Student: The target is Immunity protein 53, from Streptosporangiales.

Target sequence: MAHDLRGPVIRQLAESGGPFHHWRGDDEDGGIWLFETVEGEGEHWAVRQIEIDPARVPHRYWWRHLEDRRGFLTDQAVEIWSLTQISAEAFEAVWRSQD

Starting minibinder sequence: GRVRLSRETLKALLYDVRQAAVAYGRRVEESGGRDEEARRMLALYEALVEIVKEALFERRREYERRKA

The predicted pose of the binder on its target:
């Protein structure tokens, strides 16, 4: 068992062709969360994530960048009941803004 | 009362603990599993990763409950 195979697994999910769903939430300190998920076994699993801190700087997490000192791609099922569904286009606009 | 670490501190801690786990995992692989100290340290740091992650997830659940 390799000590970090999470990247390849997330890559496989991201390259699965979907269907993908997109979500927006907020956190207690005014930040914004955006998720791109695939459904598996009745849960939603994040393949891309954006955390926009209160200073409005987006931080992106995906299989090539699972974590840094400011955050990490959640490996817990995404609790979509507390989130607002958004379009793929809305998610991509924020994602690509950091290119 | 309990000291409560900030979300920012918990995120940084998680990253550092995970990097330590990666380093010990590499030592375990290089030794073919024979480096018992590295195996013990890997297990410790993997447990710490889960503890810190749970603290972050519990923090979010508390916020979601309060917001609802």
């Amino acid at each position: 068992m390799a000590h970090d195979l999470r990247g390849p697994v997330i890559r496989q999910l991201a390259e699965s062709g979907g269907p993908f769903h997109h979500w927006r939430g907020d956190d207690e300190d005014g930040g914004i969360w955006l998720f791109e998920t695939v459904e598996g076994e009745g849960e939603h699993w994040a393949v891309r994530q954006i955390e926009i801190d209160p200073a409005r700087v987006p931080h992106r997490y995906w299989w090539r960048h699972l974590e840094d000192r400011r955050g990490f791609l959640t490996d817990q099922a995404v609790e979509i009941w507390s989130l607002t569904q958004i379009s793929a286009e809305a998610f991509e606009a924020v994602w690509r803004s950091q290119d | 009362g309990r000291v409560r670490l900030s979300r920012e501190t918990l995120k940084a801690l998680l990253y550092d603990v995970r990097q330590a786990a990666v380093a010990y995992g590499r030592r375990v692989e290089e030794s073919g599993g024979r480096d018992e100290e590295a195996r013990r340290m890997l297990a410790l740091y993997e447990a710490l990763v889960e503890i810190v992650k749970e603290a972050l997830f519990e923090r979010r659940r508390e916020y979601e409950r309060r917001k609802a």

Tutor: All structures and binding effects discussed here are inferred by computation rather than measured.

Student: Trial 1 makes the binder edits E8Q, R18E, R66I and K67R. E8 grazes target R69, R18 pairs with target E67 near target R6, and R66 and K67 form salt bridges with target E28 and D26. What happens?

Tutor: Predicted binding is much weaker, with no reliable pose. R18E puts an acid beside an acid and R66I removes a charge partner, but neither is isolated. The starting design remains the parent sequence, the best so far.

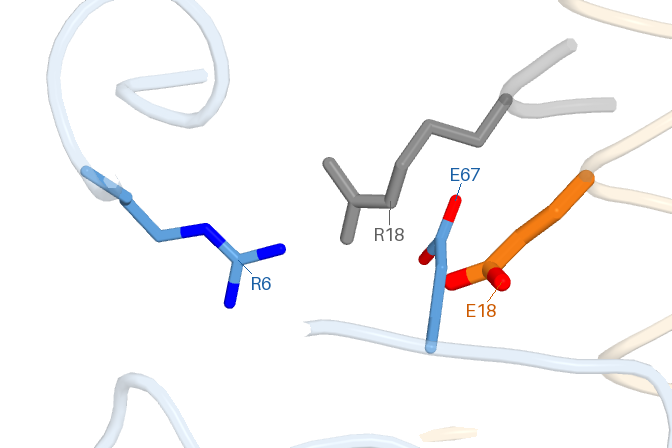
R18E near target R6 and E67, with the old side chain gray, the new one orange and target residues blue. The close-ups each come from a single predicted structure, whose polar contacts are dashed; the text counts only contacts that most of the models share.

Student: Trial 2 combines R7F, K11Y, R59N and R60K. R7 forms salt bridges with target D27, D29 and E51, K11 with E51, and R59 with E28. R60 hydrogen-bonds to the target's D26 backbone.

Tutor: The calculation strongly disfavors this set and cannot place the binder. Stripping positive charges from a face that meets so many acids is the likely cause.

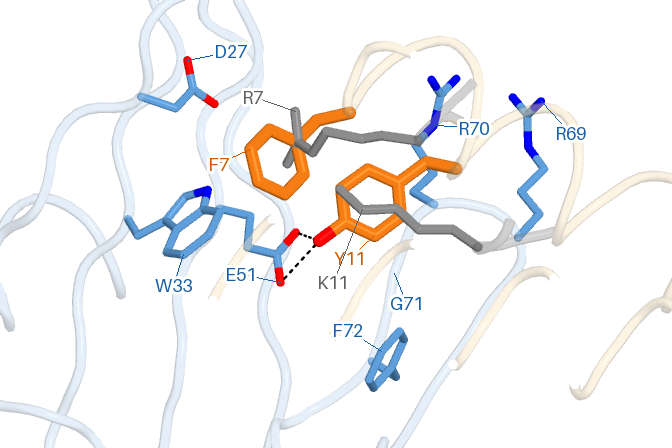
K11Y and R7F with target D27, W33, E51 and R69 to F72.

Student: Trial 3 is A12R, in the first helix. The alanine's backbone hydrogen-bonds to that of target R69.

Tutor: This is expected to reduce affinity sharply, and no dependable complex emerges. A long, positive side chain may crowd or repel R69.

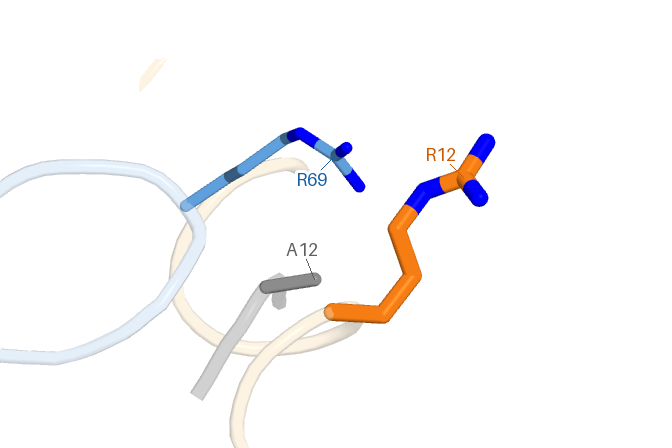
A12R beside target R69.

Student: Trial 4 brings L14M, G25P, Y63D and E64M. L14 rests on target F72, G25 has no lasting contact, Y63 lies along target D26 to E28, and E64 touches target S82.

Tutor: Predicted binding falls steeply and the pose is uncertain. Proline could disrupt the first helix, and aspartate could repel the acidic patch, but the effects cannot be separated.

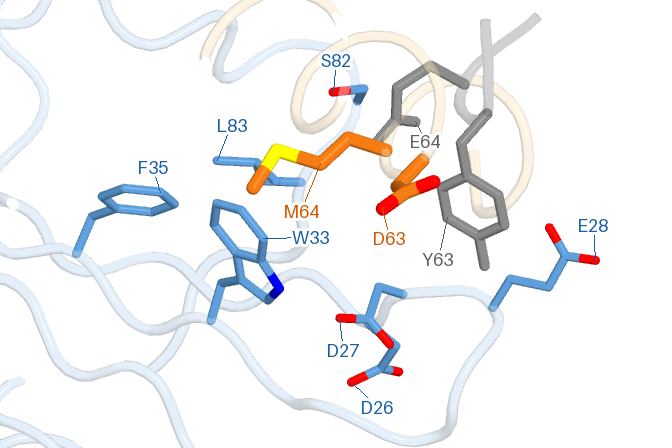
Y63D and E64M with target D26 to E28, W33 and S82.

Student: What about K11R in trial 5? The lysine pairs with target E51 and lies against R70 and G71.

Tutor: It is heavily disfavored by the calculation, leaving no trustworthy pose. The charge is unchanged, so perhaps arginine's broader tip fits poorly here.

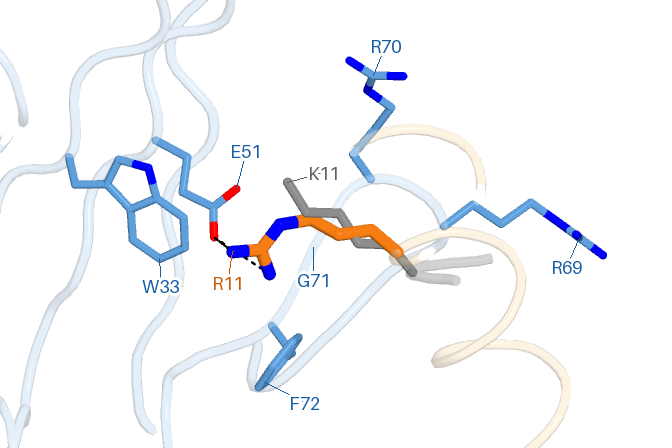
K11R with target E51 and R69 to F72.

Student: Trial 6 tries R18T, replacing the arginine that leans on target E67 and forms a salt bridge with it.

Tutor: Predicted binding is far weaker, with no settled placement. Threonine is probably too short to maintain that contact.

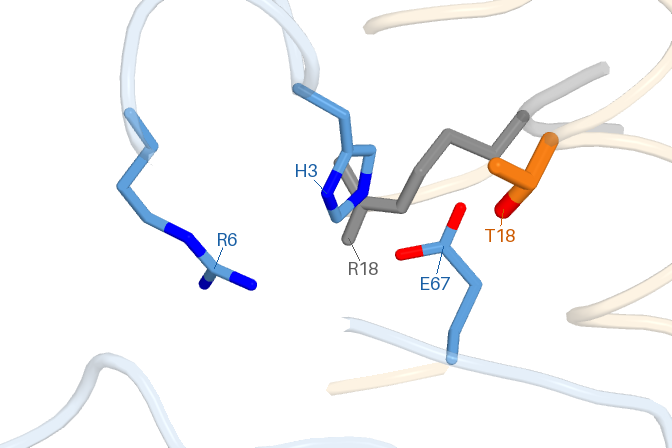
R18T near target H3, R6 and E67.

Student: Trial 7 has E8R, A12G, V22T and E64Q. E8 and A12 meet target R69, V22 touches target H3, and E64 touches target S82.

Tutor: The set is expected to reduce affinity, though a pose survives. Q64 adds a hydrogen bond to the target's D26 backbone, but G12 only brushes R69, and R8 and T22 have no stable partners. Looser contact along the first helix may outweigh the gain.

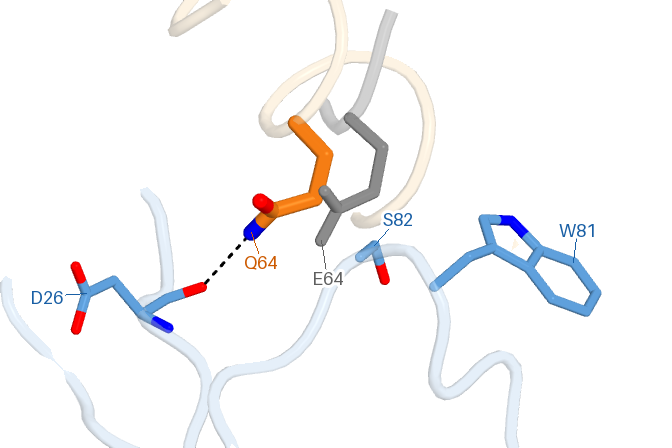
E64Q with target D26, W81 and S82.

Student: Trial 8 makes Y15K, Q19K, F57V and E64D. Y15 covers target E67 to R69, Q19 skims E67, F57 lies on target F72 and Q76, and E64 meets S82.

Tutor: The calculation disfavors it by a wide margin and finds no convincing arrangement. Losing both aromatic rings plausibly costs packing, though no edit can be singled out.

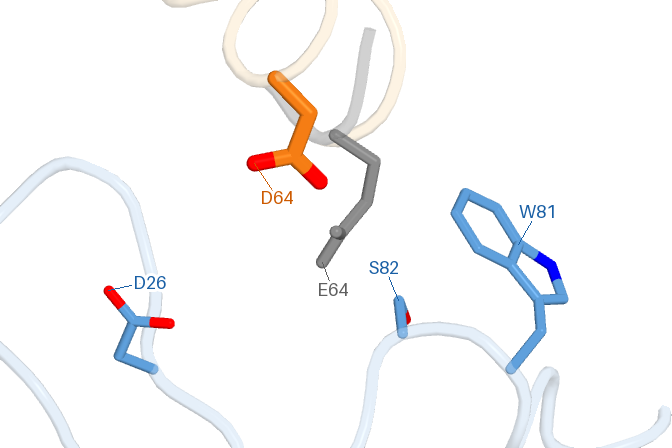
E64D, overlaid on the earlier design's pose, with target D26, W81 and S82.

Student: Trial 9 is E64L, changing the second-helix glutamate that touches target S82.

Tutor: Predicted binding is much stronger, and this becomes the parent sequence. Leucine packs against target W81 as well as S82. Elsewhere, binder R7 trades its salt bridge with D29 for one with E28, and R66 loses its own with E28. A nonpolar side chain probably suits the tryptophan and removes a negative charge near target acids. Methionine's earlier failure, alongside other edits, doesn't test that idea.

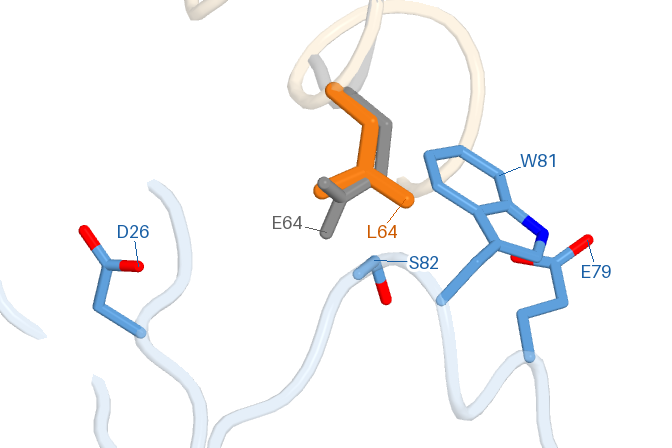
E64L with target D26, E79, W81 and S82.

Student: Trial 10 puts R18Y on that new parent sequence, where R18 still pairs with target E67.

Tutor: A large drop in affinity is expected, and the binder has no well-defined position. In this setting, the ring apparently cannot make up for the salt bridge.

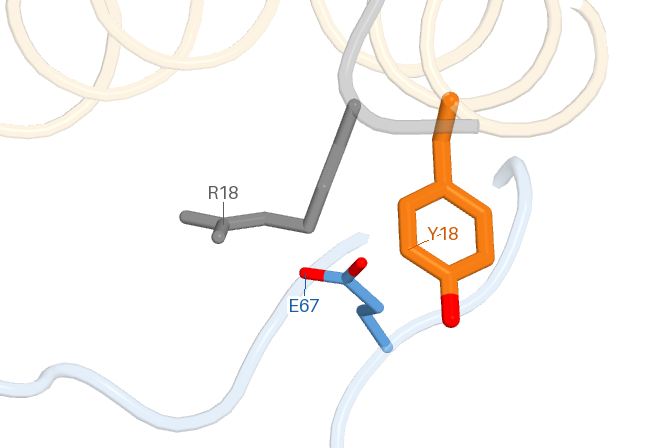
R18Y beside target E67.

Student: Trial 11 combines Y15F, K53E, F57R and R59H. Y15 covers target E67 to R69, K53 and F57 both touch target F72, and K53 and R59 pair with target D75 and E28.

Tutor: Predicted binding is much weaker, without a credible pose. K53E turns attraction to D75 into likely repulsion, though the other edits may contribute.

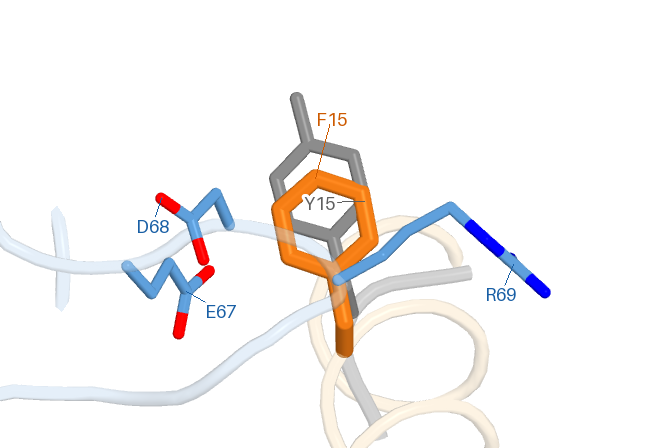
Y15F with target E67, D68 and R69.

Student: Trial 12 is R7K. Here the arginine forms salt bridges with target D27, E28 and E51, and hydrogen-bonds to the E28 backbone.

Tutor: Predicted binding is about unchanged, so the parent sequence keeps R7. Lysine retains only the D27 salt bridge, suggesting that positive charge here matters more than the full network.

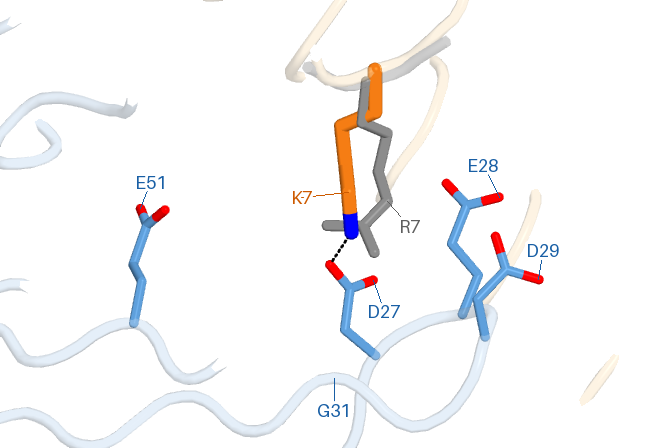
R7K with target D27, E28, D29 and E51.

Student: And R60W in trial 13? R60 now pairs with target D27 and hydrogen-bonds to the D26 backbone.

Tutor: The calculation strongly disfavors it, and the docking is unresolved. A bulky, neutral ring probably cannot replace arginine's polar contacts with that acidic stretch.

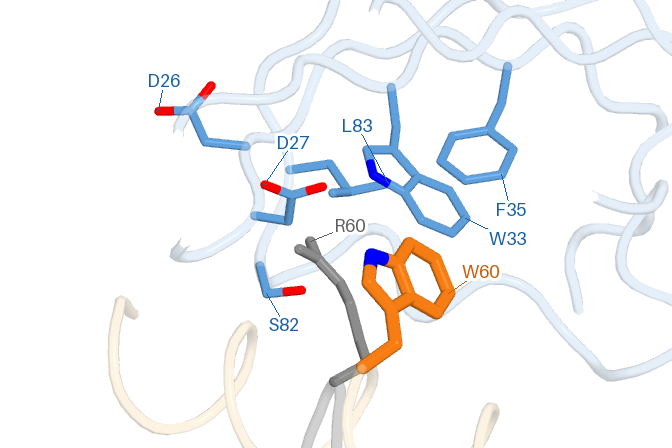
R60W with target D26, D27, W33 and F35.

Student: Trial 14 makes K11H, Y15N, E29A and L56F. K11 pairs with target E51, Y15 covers target E67 to R69, binder E29 grazes target M1 and A2, and L56 rests on target F72.

Tutor: Together they are expected to reduce affinity greatly, and no pose can be trusted. Losing the lysine's charge, losing the ring at 15 or crowding F72 could each be responsible.

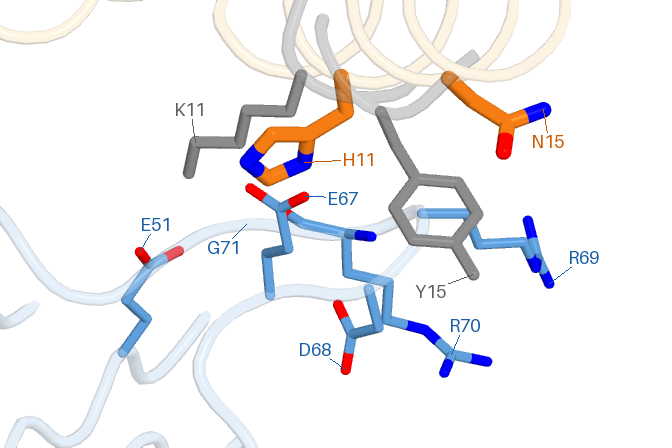
K11H and Y15N with target E51 and E67 to G71.

Student: Trial 15 takes Y15F alone, at the ring lying across target E67, D68 and R69.

Tutor: The calculation shows no real preference, and Y15 stays. Phenylalanine covers the same residues, so the hydroxyl seems dispensable here. That points to the other edits as the trouble in trial 11.

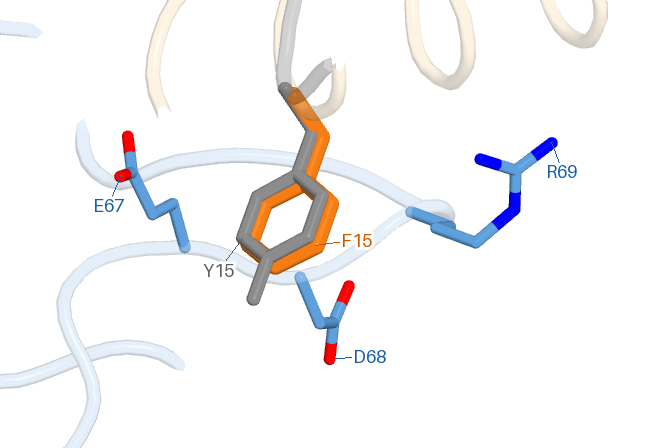
Y15F against target E67 to R69.

Student: Trial 16 is F57H, in the second helix. The phenylalanine packs against target F72 and Q76.

Tutor: This is expected to enhance affinity, and it joins E64L in the parent sequence. Histidine keeps that packing and adds hydrogen bonds to target T74 and Q76, while binder R60 gains contact with target W33. A ring with polar nitrogens seems well matched to this partly polar loop.

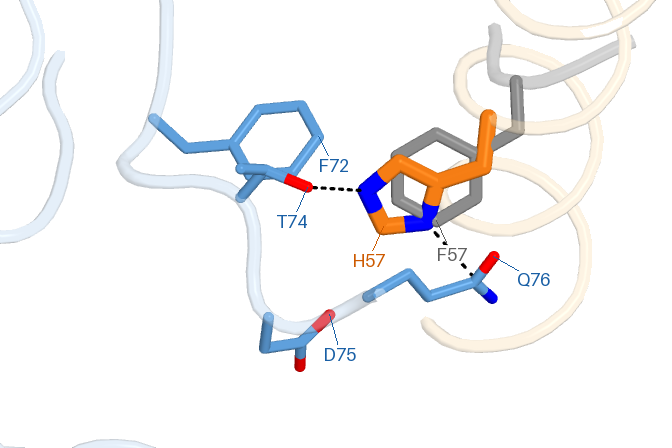
F57H with target F72, T74, D75 and Q76.

Student: Trial 17 returns to R18Y, now with H57 present. R18 pairs with target E67 and sits near the positive target R6.

Tutor: Predicted binding is again far weaker, although this time there is a pose. Tyrosine touches E67 but cannot form the salt bridge. Binder K53 also ends up near target R6, and R60 loses contact with target E79, which may add to the cost.

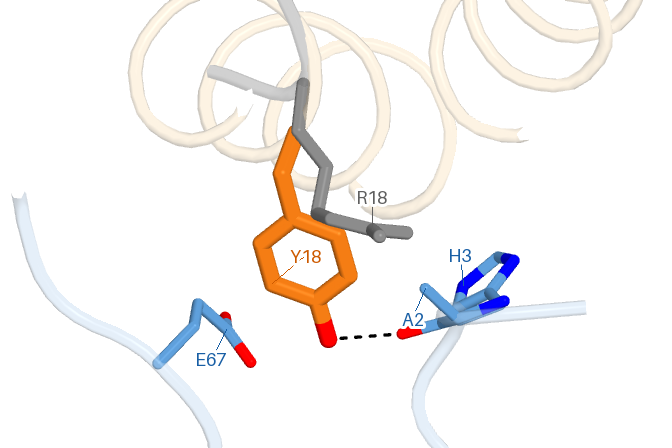
R18Y with target A2, H3 and E67.

Student: Trial 18 combines E8K, R18Y, E46S and Y63W. E8 and E46 only brush target R69 and M1, and R18 pairs with target E67. Y63 lies on target D27, E28 and W33, hydrogen-bonding to the D27 backbone.

Tutor: The set is favored by the calculation, and all four edits enter the parent sequence. W63 keeps the packing and bonds to the D26 backbone instead. Y18 now spreads over E67 to R69 and bonds to the E67 backbone. K8 grazes target D29, S46 has no steady partner, and A12 loses its bond to R69.

Since R18Y alone is disfavored, its companions probably let the ring settle differently. Removing glutamates may also suit this acidic target, but no single edit can take the credit.

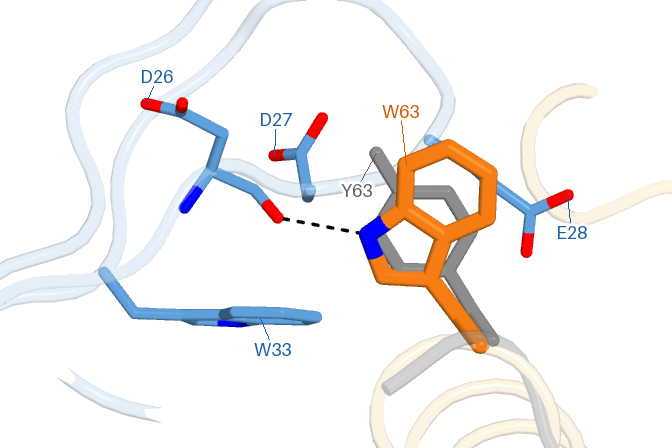
Y63W with target D26, D27, E28 and W33.

Student: Trial 19 makes R7Y, L14M, Y18N and R61A. R7 pairs with target D27, D29 and E51, L14 touches target R69 and F72, Y18 covers E67 to R69, and R61 hydrogen-bonds to target Q76.

Tutor: Predicted binding is much weaker, with no reliable complex, so none is kept. Losing R7's charge and Y18's ring are plausible causes, though neither is isolated.

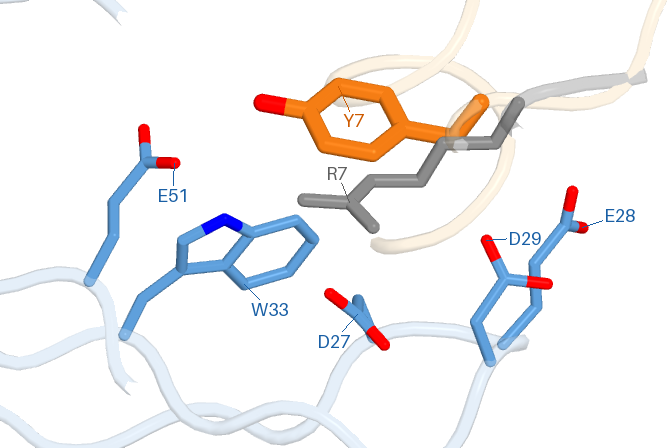
R7Y with target D27, E28, D29, W33 and E51.

Student: Which design is best overall?

Tutor: The one from trial 18, carrying E8K, R18Y, E46S, F57H, Y63W and E64L. Its predicted binding is much stronger than the starting design's, and its interface is modelled with confidence.

Final sequence: GRVRLSRKTLKALLYDVYQAAVAYGRRVEESGGRDEEARRMLALYSALVEIVKEALHERRREWLRRKA

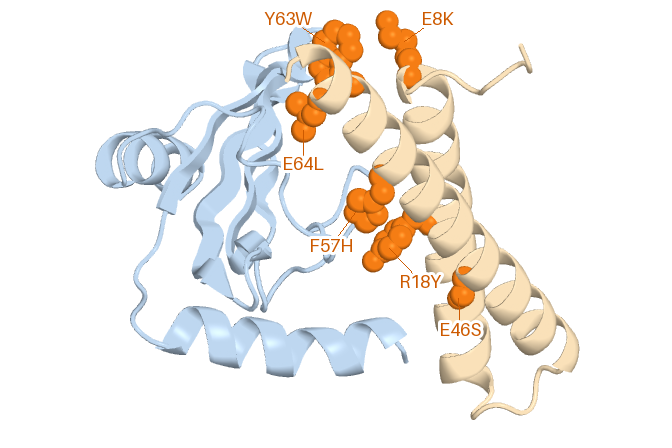
The whole final complex, with the target pale blue, the binder pale orange and side chains that differ from the start as orange spheres.

Student: So what does this target want from a binder?

Tutor: The predictions favor positive side chains facing its acids: arginine or lysine at binder position 7 near target D27, lysine at 11 for E51, and arginine at 60, which finally pairs with E79. Binder K53 and R59 also pair with target E67 and E28, though neither is edited alone.

They favor packing around those charges. Binder L14 and L56 rest on target F72, and tyrosine or phenylalanine at 15 lies against target R69. Histidine at 57 both packs and hydrogen-bonds to target T74 and Q76. Leucine at 64, the largest predicted gain, ends up against target W33, E79, S82 and L83, with W63 beside it on W33. Position 18 needs to reach target E67, using arginine or, only with its companion edits, tyrosine.

The predictions argue against arginine at 11 or 12, tryptophan at 60, threonine at 18 and glutamate at 64. Less certainly, they discourage adding acids opposite the target's own or removing several charged and aromatic contacts at once.